# A minibinder for dTDP-4-dehydrorhamnose 3,5-epimerase

The surface covered by this binder is a patch of β-strands and neighbouring loops on bacterial dTDP-4-dehydrorhamnose 3,5-epimerase, where hydrophobic side chains lie among charged ones. All structures and outcomes described here were computed, and none was measured in an assay.

Target sequence: MGDIMDFEVSTLLKHNDHRGYLVEFLKAADLQDHNKQFGQIYYVTFNQKDIIRGNHYHKLTEEWFGVLFGSLQVVLQDVNTNERKIFELHSSEDEFIRLRIGKEIAHAFKCLGESAILLDYANKEYDYGDTDRFPYILLEE

Starting binder, 72 residues: SPNVKILNAIAEERVTAPVDGEDHIFVVDVYRSDDALHIFVFSERMKQLDVKEVPLDAKIDARQAVLDYLAQ

Predicted starting complex, target first:
């Protein structure tokens, strides 16, 4: 059974009212006990079609992604088994999609529309002395 | 959910084609979504080089897909 890729796509509710909506992107209850220490939240932008970000994997870090605006092609590859997954994440419909990417899963994102914004929570804070980022090219620039 | 569009791999073919007078190997994968076929051209080491969408009923010619990529 050793070929199940370590990623998860979750459908989250957009809680609407007359002002807009709210998404509970990630809660402590969503995390396993060893992931309860706070890591780091950041977001990244794509300012034109076909801009690519990612092209790496981590050995110690897991990440939870959400597309706040726009649409992205997602390419995942398990660096040990070479299994590949390709899908698109969009943001315009009623539900919000959260993507968890586990350790040793290479990932890259390509902007499909005119722009996009990608939210990222990492369970480990960035460390300049040990970045935990390993280049792995999935999408050509 | 309509905010996730799954692409399912349905075919793969290796194609040999000349680049600057030398034979190179490419991998052509066909993925299906609910509304299109997606033709991927990869390098031998599986770097994505090109992708094109065609209708679900299109007939796929892997060698032509590589030749079209090389011509652009």
């Amino acid at each position: 059974m050793g070929d199940i890729m370590d990623f998860e796509v979750s459908t989250l509710l957009k809680h609407n009212d007359h002002r807009g909506y709210l998404v509970e992107f990630l809660k402590a209850a969503d995390l396993q006990d060893h992931n309860k220490q706070f890591g780091q939240i950041y977001y990244v932008t794509f300012n034109q079609k076909d801009i690519i970000r990612g092209n790496h994997y981590h050995k110690l870090t897991e990440e939870w992604f959400g597309v706040l605006f726009g649409s992205l092609q997602v390419v995942l590859q398990d660096v040990n088994t070479n299994e590949r997954k390709i899908f698109e994440l969009h943001s315009s419909e009623d539900e919000f999609i959260r993507l968890r990417i586990g350790k040793e899963i290479a990932h890259a994102f390509k902007c499909l529309g005119e722009s996009a914004i990608l939210l990222d929570y990492a369970n480990k804070e960035y460390d300049y002395g040990d970045t935990d980022r390993f280049p792995y090219i999935l999408l050509e620039e | 959910s309509p905010n996730v569009k799954i692409l399912n791999a349905i075919a793969e073919e290796r194609v040999t084609a000349p680049v600057d007078g030398e034979d190179h190997i490419f991998v052509v994968d066909v993925y299906r979504s609910d509304d299109a076929l997606h033709i991927f051209v990869f390098s031998e080491r599986m770097k994505q080089l090109d992708v094109k969408e065609v209708p679900l009923d299109a007939k796929i010619d892997a060698r032509q897909a590589v030749l079209d990529y090389l011509a652009q």

In the starting model, the binder's first strand paired with the target through backbone hydrogen bonds between binder Leu7 and target Ile86. Binder Tyr31 and Phe40 also rested against that isoleucine. At one end of the interface the binder's N-terminus lay along target residues 88–97, and at the other its loop at 46–48 reached target residues 137–140.

Each step altered the parent sequence, meaning the best design up to that point. Below, residues belong to the binder unless identified as the target's.

## Positions facing target Arg84

Step 1 changed Ala9 to Leu, and predicted affinity was much higher. The alanine, in the first strand, had made no lasting contact. Leucine lay against target Arg84 and formed a backbone hydrogen bond with it, extending the strand pairing. Arginine has a hydrocarbon stem beneath its charged tip, which probably suited the larger nonpolar side chain.

The binder also shifted. Its first three residues gave up contacts with target His90, Glu93 and Glu95, while Val4 gained target Val9 and Phe87, and Ile6 gained target Phe7. Leu9 was carried forward.

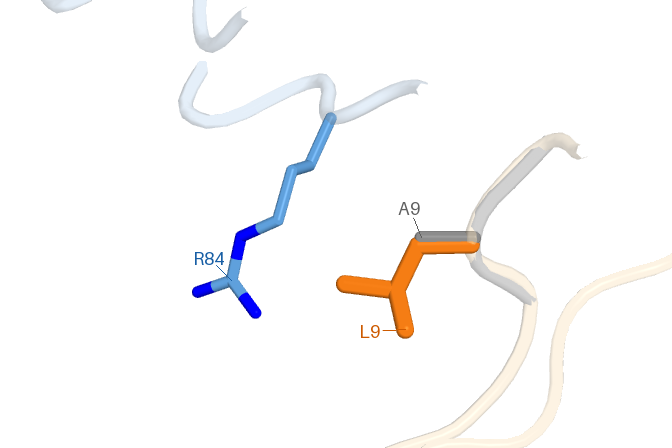
Ala9 to Leu beside target Arg84, with the old binder laid onto the new pose, the old side chain in gray, the new one in orange and target residues in blue. In every panel, a dashed line is a polar contact in that particular model; some don't hold up in repeat predictions, and the text doesn't count them.

In step 2, Asp29 to Glu gave a higher predicted affinity. Both acids formed a salt bridge from the second strand to target Arg84, so the extra methylene may have improved its geometry. Glu12 lost its own salt bridge to that arginine, but Tyr31 gained a hydrogen bond to it, and Phe42 came to rest on target Leu139. Glu29 joined the parent sequence.

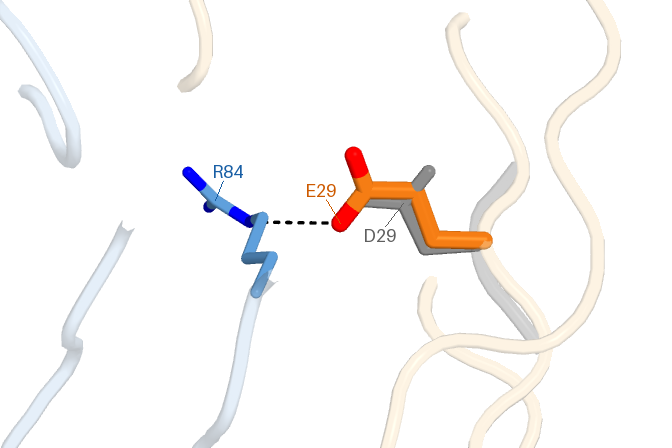
Asp29 to Glu beside target Arg84.

## The N-terminal segment and the first two strands

Step 3 combined Ser1 to Asp, Ile6 to Ser and Glu29 to Asn. Predicted affinity fell sharply, and the binder could not be placed with confidence. In the parent, Ser1 had no steady partner, Ile6 nestled against target Phe7, Lys85 and Phe87, and Glu29 paired with target Arg84. Serine offers little surface to aromatic rings and asparagine has no charge, so either could have contributed, although no substitution was isolated.

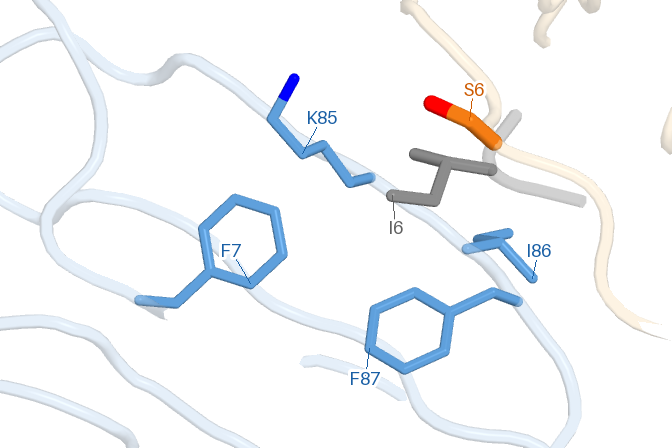
Ile6 to Ser, laid onto the parent's pose, near target Phe7, Lys85, Ile86 and Phe87.

Ile6 to Leu, Leu7 to Gln and Arg45 to Asp, made together in step 4, left predicted affinity far lower. No reliable pose emerged. Leucine would reshape the hydrophobic contact at position 6, and glutamine would put a polar group where Leu7 had covered target Ile86. Arg45 had only grazed target Glu140, but an aspartate there might repel it. These possibilities could not be separated.

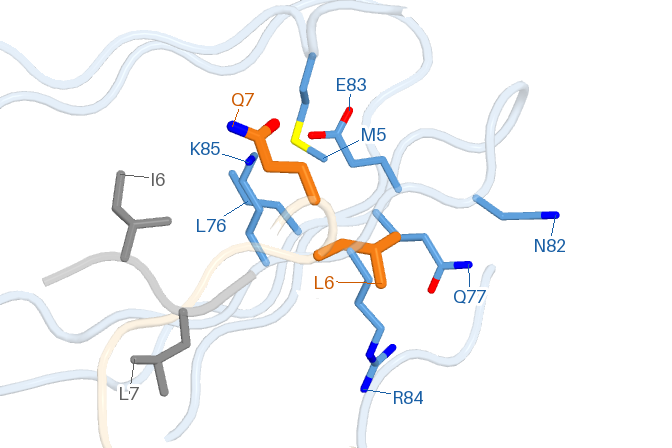
Ile6 to Leu and Leu7 to Gln, laid onto the parent's pose, with target residues including Met5, Arg84 and Lys85.

Step 5 changed Leu9 to Met, and predicted affinity was much lower. Methionine still lay against target Arg84, but the backbone hydrogen bond disappeared. New packing of Val4 on target Leu89 and of Glu29 on the arginine did not compensate. Since alanine had also lacked that bond, leucine's branched shape may have helped hold the strands together. Leu9 stayed.

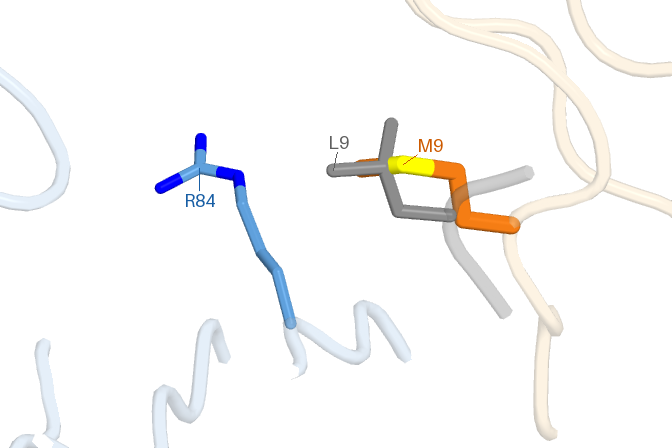
Leu9 to Met beside target Arg84.

## The binder's loops and third strand

With Lys47 to Glu in step 6, predicted affinity dropped steeply. The lysine had rested against target Glu141, whereas glutamate only skimmed target Glu140 and Glu141. Phe42 also lost touch with target Leu139. Placing a negative charge beside this acidic stretch was the likely cause, and lysine was retained.

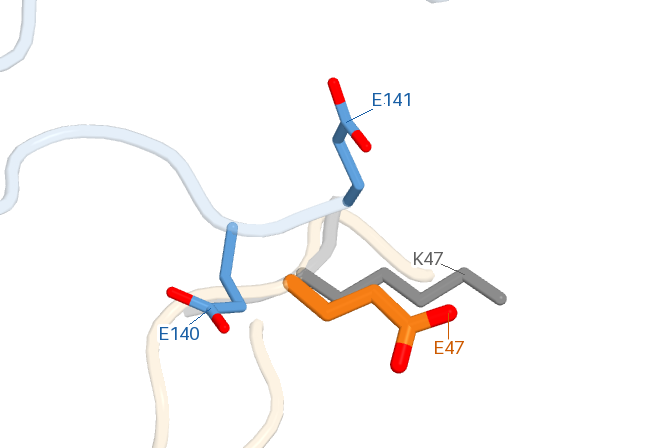
Lys47 to Glu near target Glu140 and Glu141.

Step 7, Ser43 to Thr, left predicted affinity about the same. The serine, in the third strand, had no persistent contact, and threonine only brushed target Glu140. The contact between Phe42 and target Leu139 vanished here too, suggesting that it mattered little on its own. The parent sequence was unchanged.

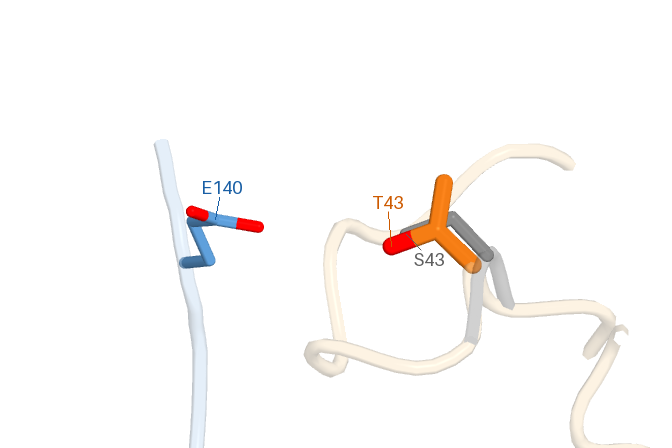
Ser43 to Thr near target Glu140.

Asp20 to Asn, in step 8, made no appreciable difference to predicted affinity. Neither residue at this loop position engaged the target, so the lost charge had no partner there. Glu29 gained some packing against target Arg84, without evident benefit, and the substitution was not kept.

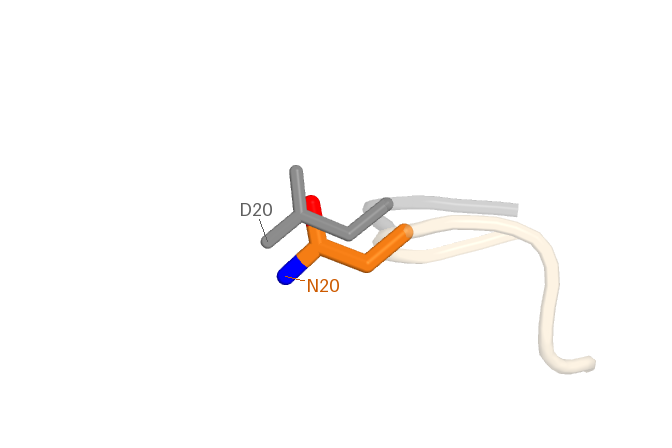
Asp20 to Asn, with no target residue close enough to be drawn.

## Around target Arg84, Lys85 and Ile86

Step 9 changed Tyr31 to Phe, and predicted affinity was essentially unchanged. Removing the hydroxyl removed the hydrogen bond to target Arg84, but the ring still covered target Arg84, Lys85 and Ile86. Elsewhere, Glu29 settled against the arginine and Arg45 against target Glu140. The ring therefore seemed to matter more than its hydroxyl. Tyr31 remained in the parent sequence.

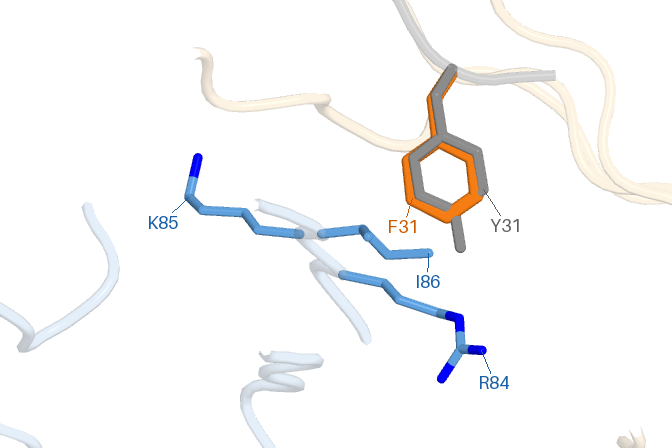
Tyr31 to Phe against target Arg84, Lys85 and Ile86.

Step 10 introduced Leu7 to Glu, Leu9 to His and Met46 to Phe. The variant had a far lower predicted affinity and no dependable pose. Both leucines had combined strand pairing with nonpolar packing, on target Ile86 and Arg84 respectively, and polar replacements would plausibly disturb this. A rigid ring might also have crowded the loop where the backbone of Met46 bonded to target Glu140. The individual effects remained unknown.

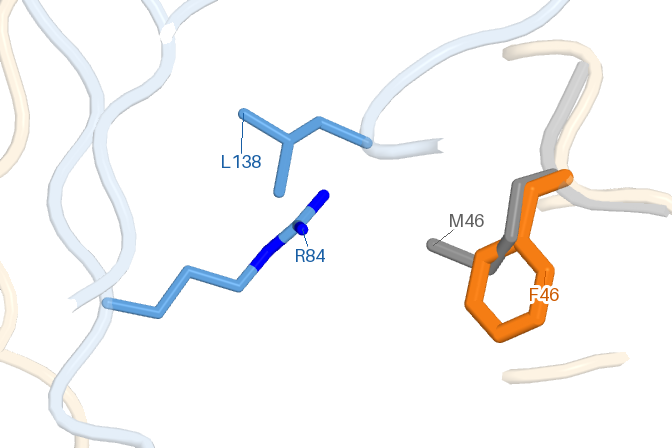
Met46 to Phe, laid onto the parent's pose, near target Arg84 and Leu138.

In step 11, Val27 to Ile, Tyr31 to Phe and Gln48 to Leu together made predicted affinity much lower. The model again failed to settle on a pose. Phe31 alone had been tolerated, which pointed to the other substitutions or to the combination. Val27 had made no steady contact with the target. Gln48 had hydrogen-bonded to target Gln73 and Lys110, which a leucine side chain cannot do, making it a plausible but unproven cause.

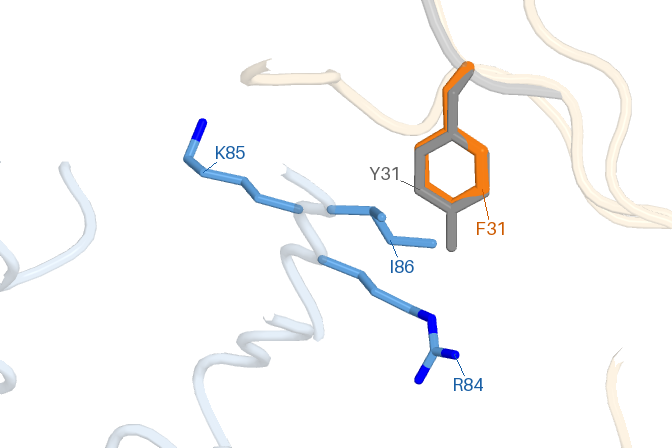
Tyr31 to Phe, laid onto the parent's pose, with target Arg84, Lys85 and Ile86.

## Between target Arg84 and the C-terminal loop

A large fall in predicted affinity followed step 12, Met46 to Leu. The backbone hydrogen bond to target Glu140 survived, and the only contact lost was that of Phe42 with target Leu139, which had been dispensable in step 7. The contacts thus did not explain the result. Methionine's flexible, unbranched chain may have fitted this loop better, and it was retained.

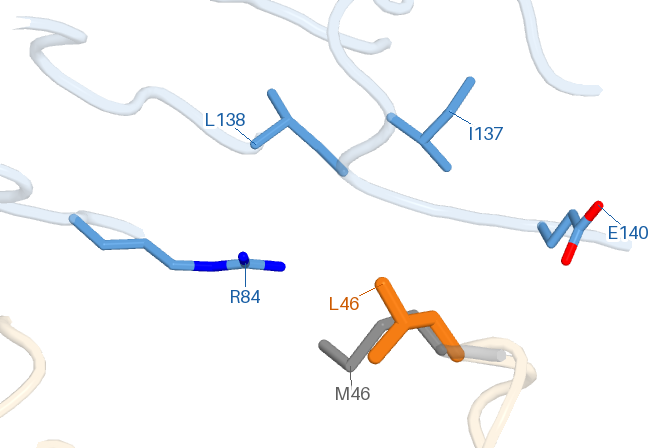
Met46 to Leu among target Arg84, Ile137, Leu138 and Glu140.

Step 13 changed Glu29 to Pro, giving a far lower predicted affinity. No trustworthy placement was found. Proline cannot form the salt bridge to target Arg84, and it lacks the backbone amide hydrogen that a strand normally uses for pairing. The substitution may therefore have damaged both the interface and the binder's own sheet.

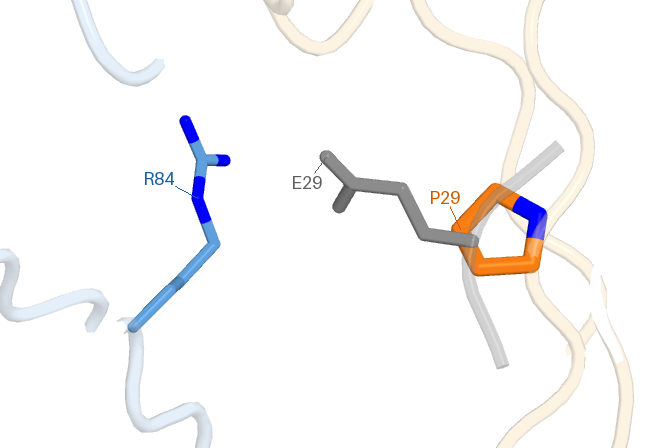
Glu29 to Pro beside target Arg84.

Leu7 to Glu, Leu9 to Met and Phe42 to Arg made up step 14, and predicted affinity was much lower. The pose was uncertain. Met9 had already been costly by itself. In addition, charged groups replaced the nonpolar side chains that had met target Ile86 and Leu139, although their share of the loss could not be judged.

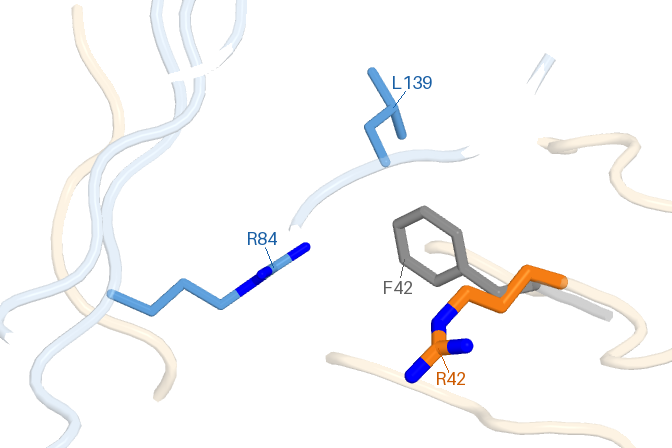
Phe42 to Arg, laid onto the parent's pose, near target Arg84 and Leu139.

## The sheet over target Ile86

In step 15, Tyr31 to His lowered predicted affinity greatly. Tyrosine had spanned target Arg84, Lys85 and Ile86, whereas histidine made only a glancing contact with the isoleucine. The binder shifted, regaining the starting design's N-terminal contacts with target His90, Glu93 and Glu95. Meanwhile Val4 left target Phe87, and Ile6 left target Phe7 and Lys85. Given that phenylalanine was tolerated, histidine was probably too small or too polar for this site. Tyr31 stayed.

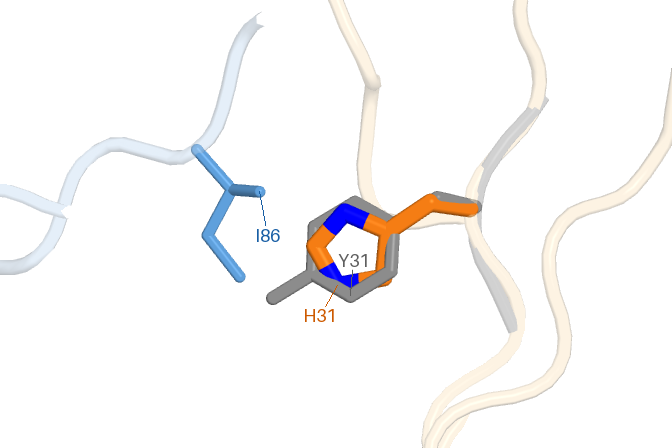
Tyr31 to His near target Ile86, with the old binder laid onto the new pose.

Step 16 combined His38 to Tyr, Phe42 to Tyr and Ser43 to Thr, and predicted affinity was higher. All lay in the third strand. Position 38 had no steady target contact before or after. Tyr42 traded packing on target Leu139 for light touches on target Arg84, Ile86 and Leu139, and Thr43 grazed target Glu140. Elsewhere, Glu29 gained packing on target Arg84, and Lys47 on target Glu140.

Thr43 alone had been neutral, so the gain presumably involved one or both tyrosines, but the contacts gave no clear explanation. All three substitutions were kept.

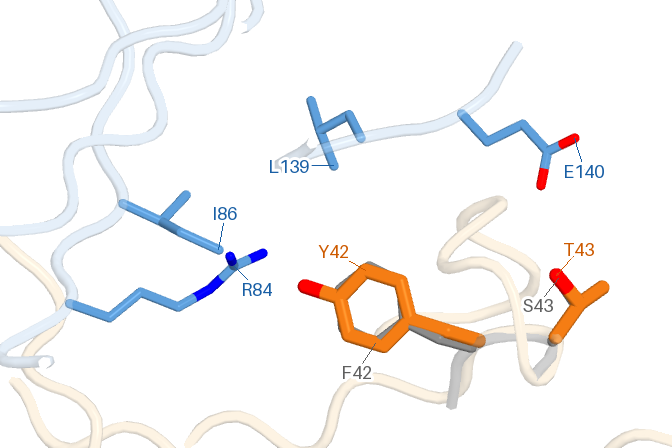
Phe42 to Tyr and Ser43 to Thr near target Arg84, Ile86, Leu139 and Glu140.

## What the predictions favor

The design from step 16 was the best overall, carrying Leu9, Glu29, Tyr38, Tyr42 and Thr43. Its interface was modelled with confidence, and its predicted affinity was far higher than that of the starting binder.

Final binder: SPNVKILNLIAEERVTAPVDGEDHIFVVEVYRSDDALYIFVYTERMKQLDVKEVPLDAKIDARQAVLDYLAQ

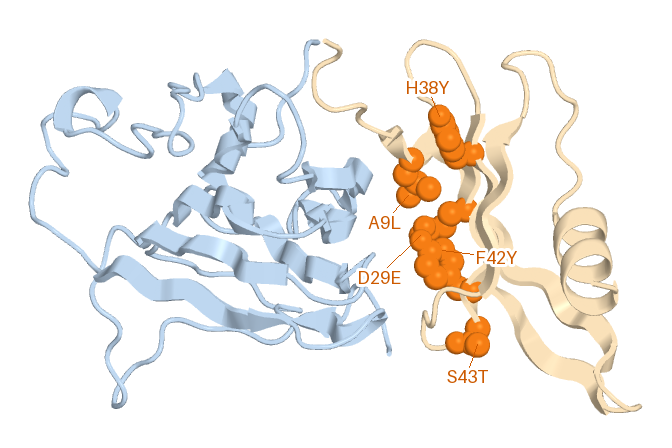
The final complex, with the target in pale blue, the binder in pale orange and the side chains that differ from the start as orange spheres.

The predictions favored a binder that paired a strand with target residues 84–86 and covered their side chains. Leu7 and Leu9 supplied this pairing, with leucine preferred to alanine or methionine at position 9. Target Arg84 was best met by glutamate at position 29, while position 31 needed a large aromatic ring, either tyrosine or phenylalanine. Phe40 added cover over target Ile86.

On one flank, nonpolar Val4 and Ile6 occupied the patch around target Phe7, Val9 and Phe87. On the other, the models favored methionine at 46 and lysine at 47, beside target Glu140 and Glu141, and retained Gln48 as a hydrogen-bonding partner for target Lys110.

The single substitutions to avoid, by these predictions, were methionine at 9, proline at 29, histidine at 31, leucine at 46 and glutamate at 47. Polar residues at 6 or 7 and leucine at 48 also accompanied large predicted losses, though only in combination with other substitutions.